Side-chain replacements in a nanobody against an ANTAR domain-containing protein

The starting design was a nanobody (VHH) modelled with all three CDR loops against a patch of helices and loops on its target, an ANTAR domain-containing protein from Phyllobacteriaceae. All structures and binding outcomes described here were computed, and none was measured.

Target sequence: MITQAIPNFSNKTALIIHKTDGNVDALLSQLRRFNIESVCQWPPRAKDFAPVDIVFFDVDNGFDGMFPWSQAPIPLIAIIGSETPGRLAWAISQNPSAYLTTPIGSKGVFQALVTAFHNHTDRADLQREVADLRERLRCRPLVVHTILRIMSILAIDEDAAFRLIRDESMRRRVSVEACCQELEAQADSFLSTIPELSRSIARK

Starting nanobody sequence: QVQLQESGGGLVQAGGSLRLSCAASGNTFGIFFMGWYRQAPGKEREFVAGILEGEPNYADSVKGRFTISRDNAKNTVYLQMNSLKPEDTAVYYCAARQDGRFDRYWGQGTQVTVSS

In silico complex, binder last:
Amino acid sequence: MITQAIPNFSNKTALIIHKTDGNVDALLSQLRRFNIESVCQWPPRAKDFAPVDIVFFDVDNGFDGMFPWSQAPIPLIAIIGSETPGRLAWAISQNPSAYLTTPIGSKGVFQALVTAFHNHTDRADLQREVADLRERLRCRPLVVHTILRIMSILAIDEDAAFRLIRDESMRRRVSVEACCQELEAQADSFLSTIPELSRSIARK
Amino acid sequence: QVQLQESGGGLVQAGGSLRLSCAASGNTFGIFFMGWYRQAPGKEREFVAGILEGEPNYADSVKGRFTISRDNAKNTVYLQMNSLKPEDTAVYYCAARQDGRFDRYWGQGTQVTVSS
């Protein structure tokens, strides 16, 4: 069973991109209960985003370019009053991590926070995994080159050469691909960074 | 996960300059913010300067005197501090934020002391 942690939001900072009204007042009251420092700002300015951990934004009056990024690196929570197709389509295009429907009351805000953090974290973790896999594919020719060099130096087969690289990558706590990049970048010190290779050469 | 190593602090006379650097190492994919905070004795830690998605931002107290820059290839951020004042005396902490992580990473801090 996988246990999901509910994050501690205490001492986090929220930016509320919305004109002050009764819904914002209710949101501020709920965020204060969770010990989340909040600033309400309309319209947004790029500098307002630097110190914040969470963004709530007005869908009804939202506009293209209101964020300083193309893909938010922190959770976005969309505040929806009108559920017209156009406003919903625009909201979805901003890729929010959660939604919060007006009127805002004592329920829903904490659930929106937990949902936004969870969804944002899952999305970011998947993107990181995809980026890592793509980098490993890009580095395949380098890995082959390094294997061939070790095979030549030690007169051993492909499987043995790969095991040496894998063992070294585990010692360095890096991927096999990163290990090969380091070894090839330091060609004149290459032999001294793999213990089996160094020991083999020393015996000869 | 992400380790931050500051360097460049020290003692300098008022009006002088220092350049701080902070290198990020470890699992650095997705770092979208790197910057500097400072904490003077008896005061709360305060924001100094940071780069959010390539855009530099400065606290009002240092605008025009400090310049922040980042070398993305090295995951290193630099803070050029000019026209230093005794009020700038503090421990300067490097901070980083990573996509998908809620808490900031902090360095151990480097002391900057500005004598009159």

Residues are numbered sequentially along each chain, not by an antibody scheme. In CDR1, F29 lay against target R128 and A131, and F32 against target P73 and I74. CDR2 met the helix bearing target K47, F49 and A50. CDR3 formed salt bridges with target K12, D53 and D125, and set its F102 against a largely nonpolar patch. Each trial was made on, and compared with, the best design up to that point, called the working design.

Trial 1 made the replacement R101Y in CDR3, where the arginine paired with target D125 but also lay near the like charge of target R128. The modelled interface deteriorated, and the arginine was kept. The variant could not be placed reliably; losing the salt bridge may have cost more than easing the repulsion gained.

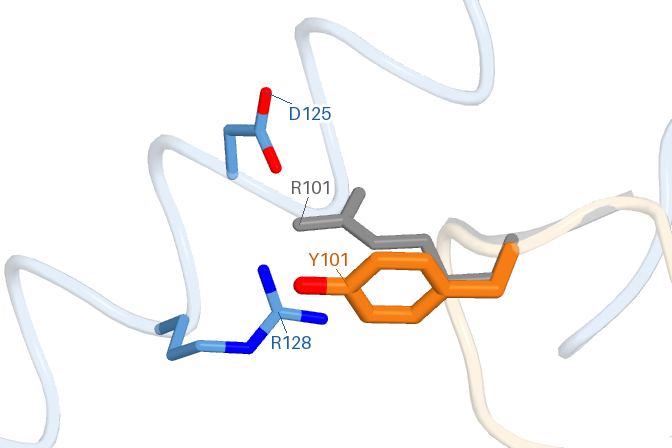
R101Y near target D125 and R128, with the old side chain in gray, the new one in orange and target residues in blue. Throughout, dashed lines are the polar contacts of just the one model drawn; the description keeps to bonds found in a majority of the models.

Trial 2 introduced N57D in CDR2, at a residue resting against target K47 and A50. The variant was a better predicted binder and became the working design. The contacts did not explain this, since D57 had no stable partner and binder R104 lost a hydrogen bond to the backbone of target P51. A negative charge near target K47 may have offered some longer-range attraction.

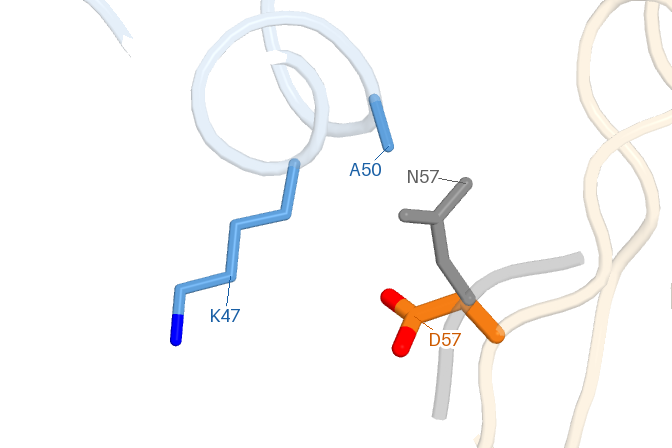
N57D beside target K47 and A50.

Trial 3 combined R97K, G100N and F102S in CDR3. R97 had hydrogen-bonded to the backbone of target V52 and paired with target D53. G100 had grazed target P73, H120, T121 and A124, while F102 lay against target F9, K12, D53, I54 and F117. The modelled interface deteriorated sharply, and the set was discarded. No dependable pose emerged, and no single replacement could be blamed.

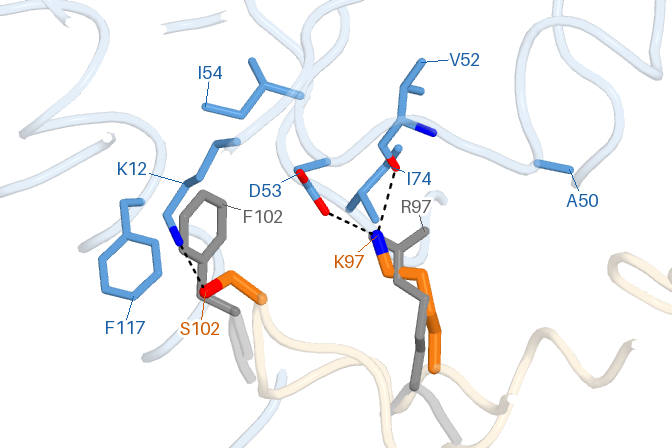
F102S and R97K with target residues including K12, V52, D53 and F117.

In trial 4, F102Y added a hydroxyl to the ring lying on that same patch around target F9, I54 and F117. This gave a far poorer predicted binder, which was dropped. Its placement was uncertain, but a bulky, rigid ring may have left no room for the extra group.

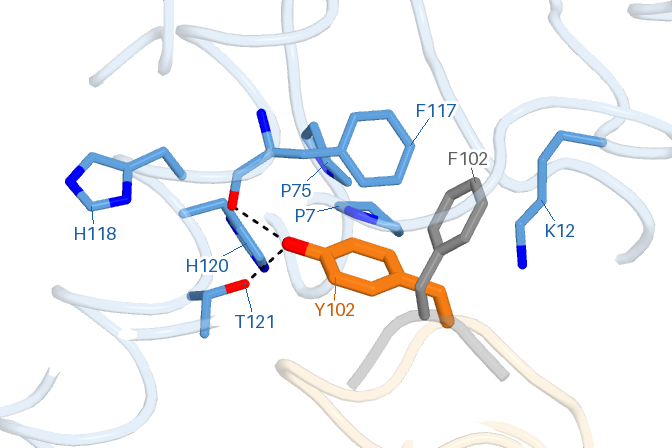
F102Y among target residues including P7, K12, F117 and H118.

Trial 5 tested E55T at a CDR2 position with no lasting target contact. The modelled interface was essentially unchanged, and the glutamate stayed. Threonine found no partner either, suggesting that this side chain mattered little in that design.

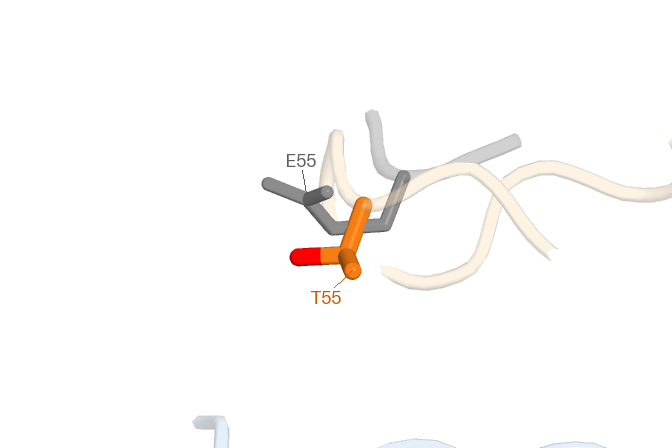
E55T, with no target residue close enough to be drawn.

Trial 6, R97P, replaced the arginine that reached target D53 and the backbone of target V52. The modelled interface deteriorated greatly, so R97 remained. The variant had no reliable pose. Proline can supply neither the charge nor the hydrogen-bond donors of arginine, and it may also have distorted CDR3.

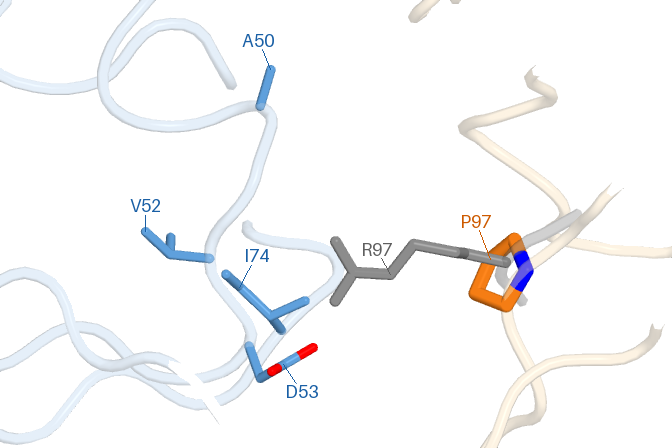
R97P laid onto the earlier design's pose, with target A50, V52, D53 and I74.

Trial 7 made F102N, putting a small amide in place of the ring that touched target F9, K12, D53, I54 and F117. The result was a far better predicted binder and became the working design. N102 made no consistent contact, and binder D103 lost its salt bridge to target K12. Elsewhere, binder F33 now met target A50, binder L52 met target W69, and binder D57 met target K47. Removing the ring may have let the nanobody settle onto CDR1 and CDR2, which would also fit the outcome with tyrosine. Serine is small and polar too, but it had been tested only alongside other replacements.

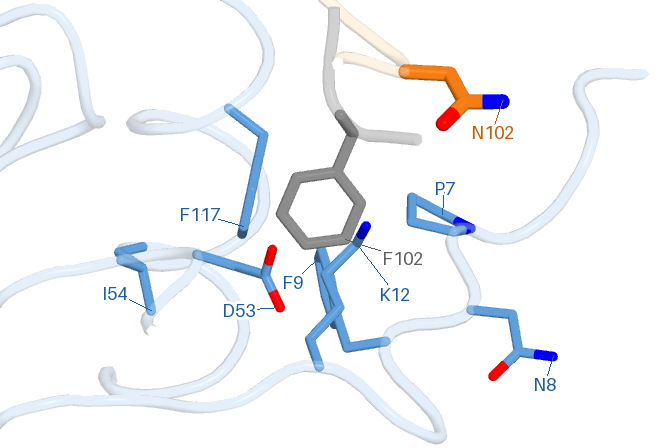
F102N with target residues including F9, K12, D53, I54 and F117.

Trial 8 brought together F32L, D99S and R101L. F32 had covered target P73 and I74, D99 had touched target P73 and hydrogen-bonded to target H120, and R101 had lain along target T121 while pairing with target D125. The variant was a much poorer predicted binder and was set aside. It could not be positioned with confidence. Loss of the ring, of either charge, or of all of them could have been responsible.

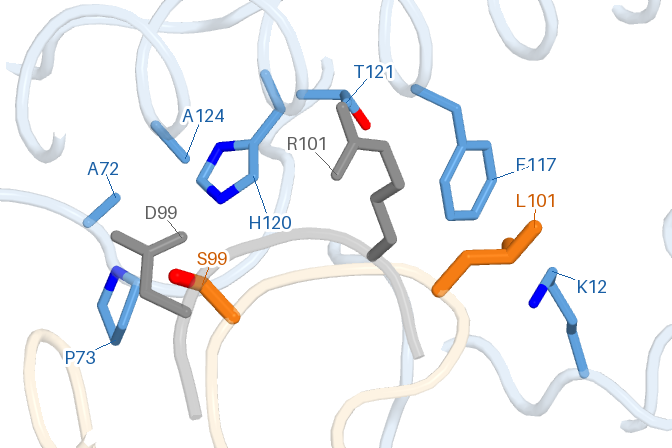
D99S and R101L laid onto the earlier design's pose, near target P73, H120 and T121.

Trial 9 comprised E53Y, D99T and R104G. Binder E53 had rested on target W69, and D99 on target P73 and H120. R104 had paired with target D53 and was again bonded to the backbone of target P51. The modelled interface deteriorated severely, leaving the working design as it was. With no trustworthy pose, the removal of the arginine's polar contacts was only one candidate cause.

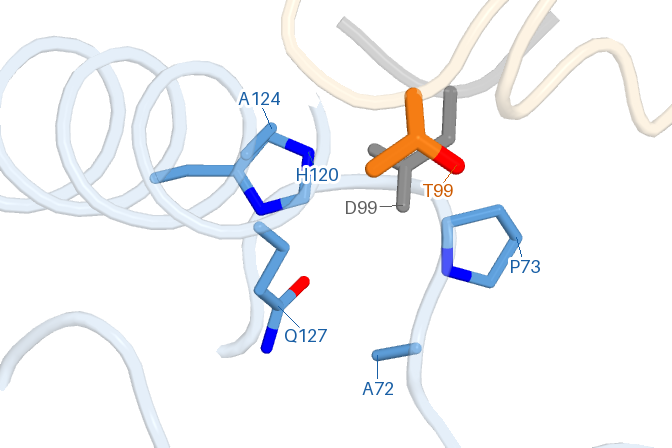
D99T with target A72, P73, H120, A124 and Q127.

In trial 10, the binder received F32Y, E53D and D99P. F32 had contacted target P73 and I74, E53 target W69, and D99 target P73 and H120. A far poorer predicted binder resulted, and nothing was carried forward. No convincing pose was found. An added hydroxyl and a constrained backbone might both have disturbed the fit around target P73, though neither was tested alone.

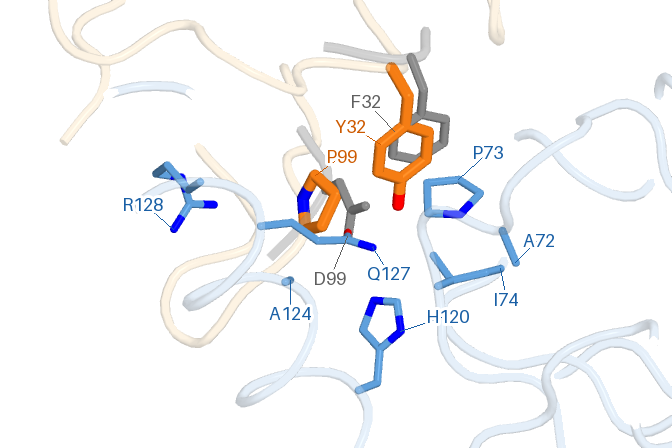
D99P and F32Y with target residues including P73, I74 and H120.

Trial 11 joined F32L, D99M and G100N. F32 and D99 had shared target P73, with F32 also touching target I74 and D99 bonding to target H120; G100 had only brushed target H120, T121 and A124. The modelled interface deteriorated steeply, and the variant was rejected. Its placement was unresolved. Larger side chains so near the target helix may have crowded it, but that could not be separated from the loss of the ring or the carboxylate.

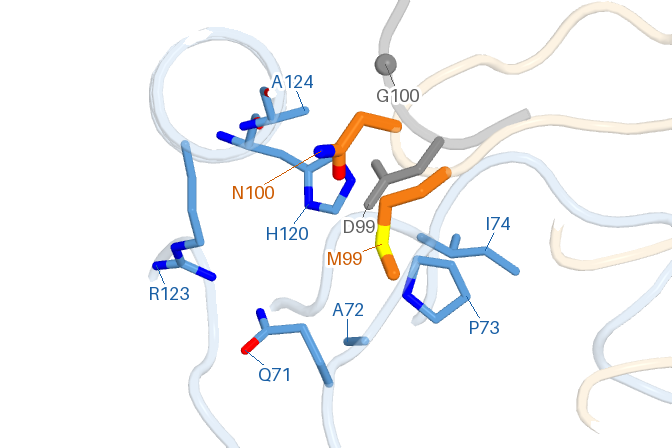
D99M and G100N laid onto the earlier design's pose, near target P73, H120 and A124.

Trial 12 applied D57N, R97K and D99Y. D57 had lain against target K47, R97 had hydrogen-bonded to the backbone of target A50 and V52, and D99 had engaged target P73 and H120. This was a much poorer predicted binder and was not retained. It too lacked a dependable pose. Lysine keeps the charge of arginine but bridges backbone carbonyls less readily, which was one possible contribution.

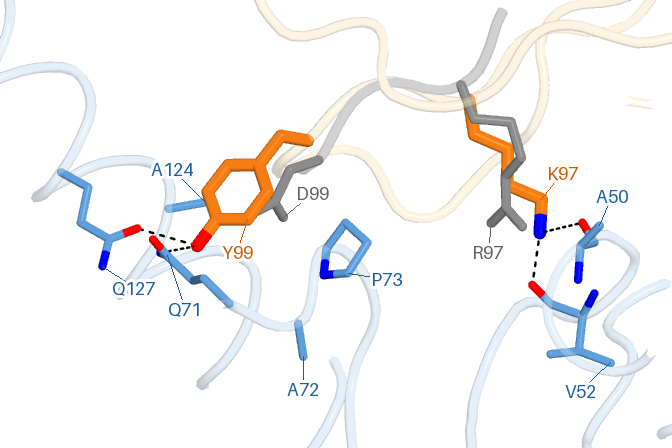
D99Y and R97K with target residues including A50, V52, P73 and A124.

Trial 13 combined T28I and F29Y in CDR1 with L52F in CDR2. T28 had made no persistent contact, F29 had lain on target Q127, R128 and A131, and L52 on target F49, A50 and W69. The modelled interface improved, and all three replacements entered the working design. I28 still had no stable partner, while Y29 kept target R128 and A131 and hydrogen-bonded to the backbone of target Q127. F52 retained the leucine's contacts and extended to target A46 and P68, and neighbouring binder E53 gained hydrogen bonds to the side chain and backbone of target S70. Fuller nonpolar packing and the new hydrogen bonds probably helped, although the share of each replacement was unknown.

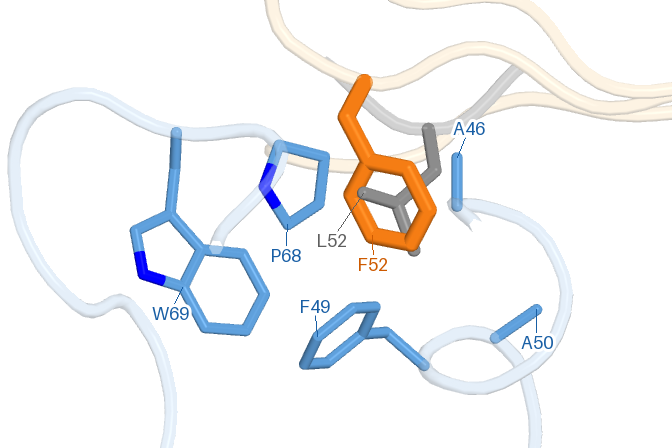
L52F with target A46, F49, A50, P68 and W69.

Trial 14 tested the reversion D57N alone. By then the aspartate lay against target R45, A46 and K47, forming a salt bridge with the first and hydrogen bonds to the backbone of the other two. The modelled interface deteriorated sharply, and D57 was kept. The variant had no reliable placement. Because the two side chains are nearly the same size, the carboxylate's charge and its ability to accept hydrogen bonds were the likely difference, consistent with trial 2.

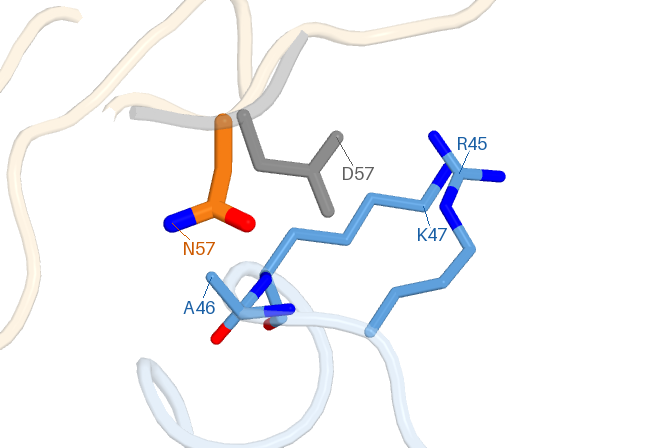
D57N laid onto the earlier design's pose, with target R45, A46 and K47.

Trial 15 grouped Y29F, R97I and R101I. Y29 had bonded to the backbone of target Q127 and touched target R128 and A131. R97 had engaged target D53 and the backbone of target F49, A50 and V52, while R101 met target T121 and D125. The variant was a far poorer predicted binder and was discarded. No pose could be trusted, but each replacement removed a polar group in use at the interface, so any might have contributed.

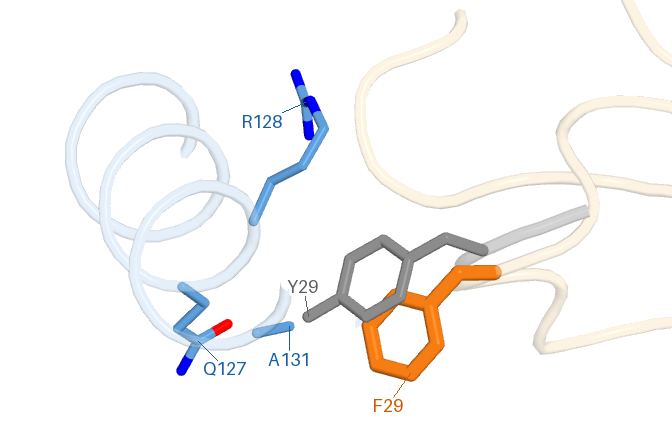
Y29F laid onto the earlier design's pose, with target Q127, R128 and A131.

The best design overall came from trial 13 and carried T28I, F29Y, L52F, N57D and F102N. It was a far better predicted binder than the starting design, and its interface was modelled with confidence. In it, binder N102 hydrogen-bonded to target D53. The framework also took part: binder F47 touched target K47, and binder D60 paired with target R45, although the like charge of binder K63 lay close by.

Final nanobody sequence: QVQLQESGGGLVQAGGSLRLSCAASGNIYGIFFMGWYRQAPGKEREFVAGIFEGEPDYADSVKGRFTISRDNAKNTVYLQMNSLKPEDTAVYYCAARQDGRNDRYWGQGTQVTVSS

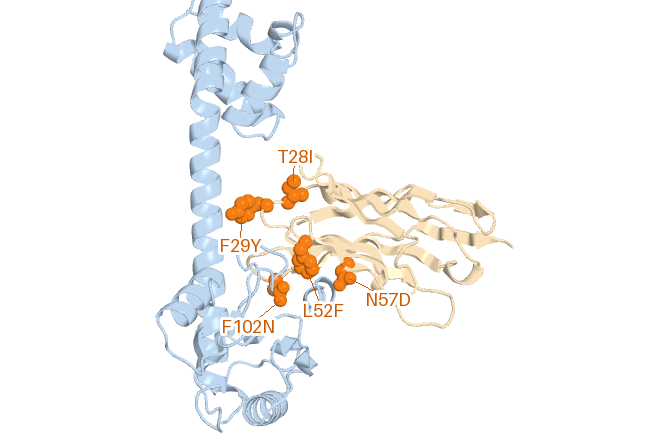
The whole final complex, with the target in pale blue, the binder in pale orange and the side chains that differ from the start as orange spheres.

Overall, the predictions favored a binder that matched this target's charges and hydrogen-bonded to its exposed backbone. Single replacements supported an aspartate at binder position 57, facing target R45 to K47, an arginine at 97 for target D53 and the adjoining backbone, and an arginine at 101 for target D125. At binder position 102 they favored a small amide over an aromatic ring, even though phenylalanine had appeared well packed. Evidence from combined replacements was less direct, but it pointed to binder F52 near target F49 and W69, binder Y29 along the helix at target Q127, and binder F32 and D99 around target P73. The predictions argued against neutralizing binder D57, placing proline at 97 or tyrosine at 101 or 102, and altering CDR3's charged contacts together with other interface residues.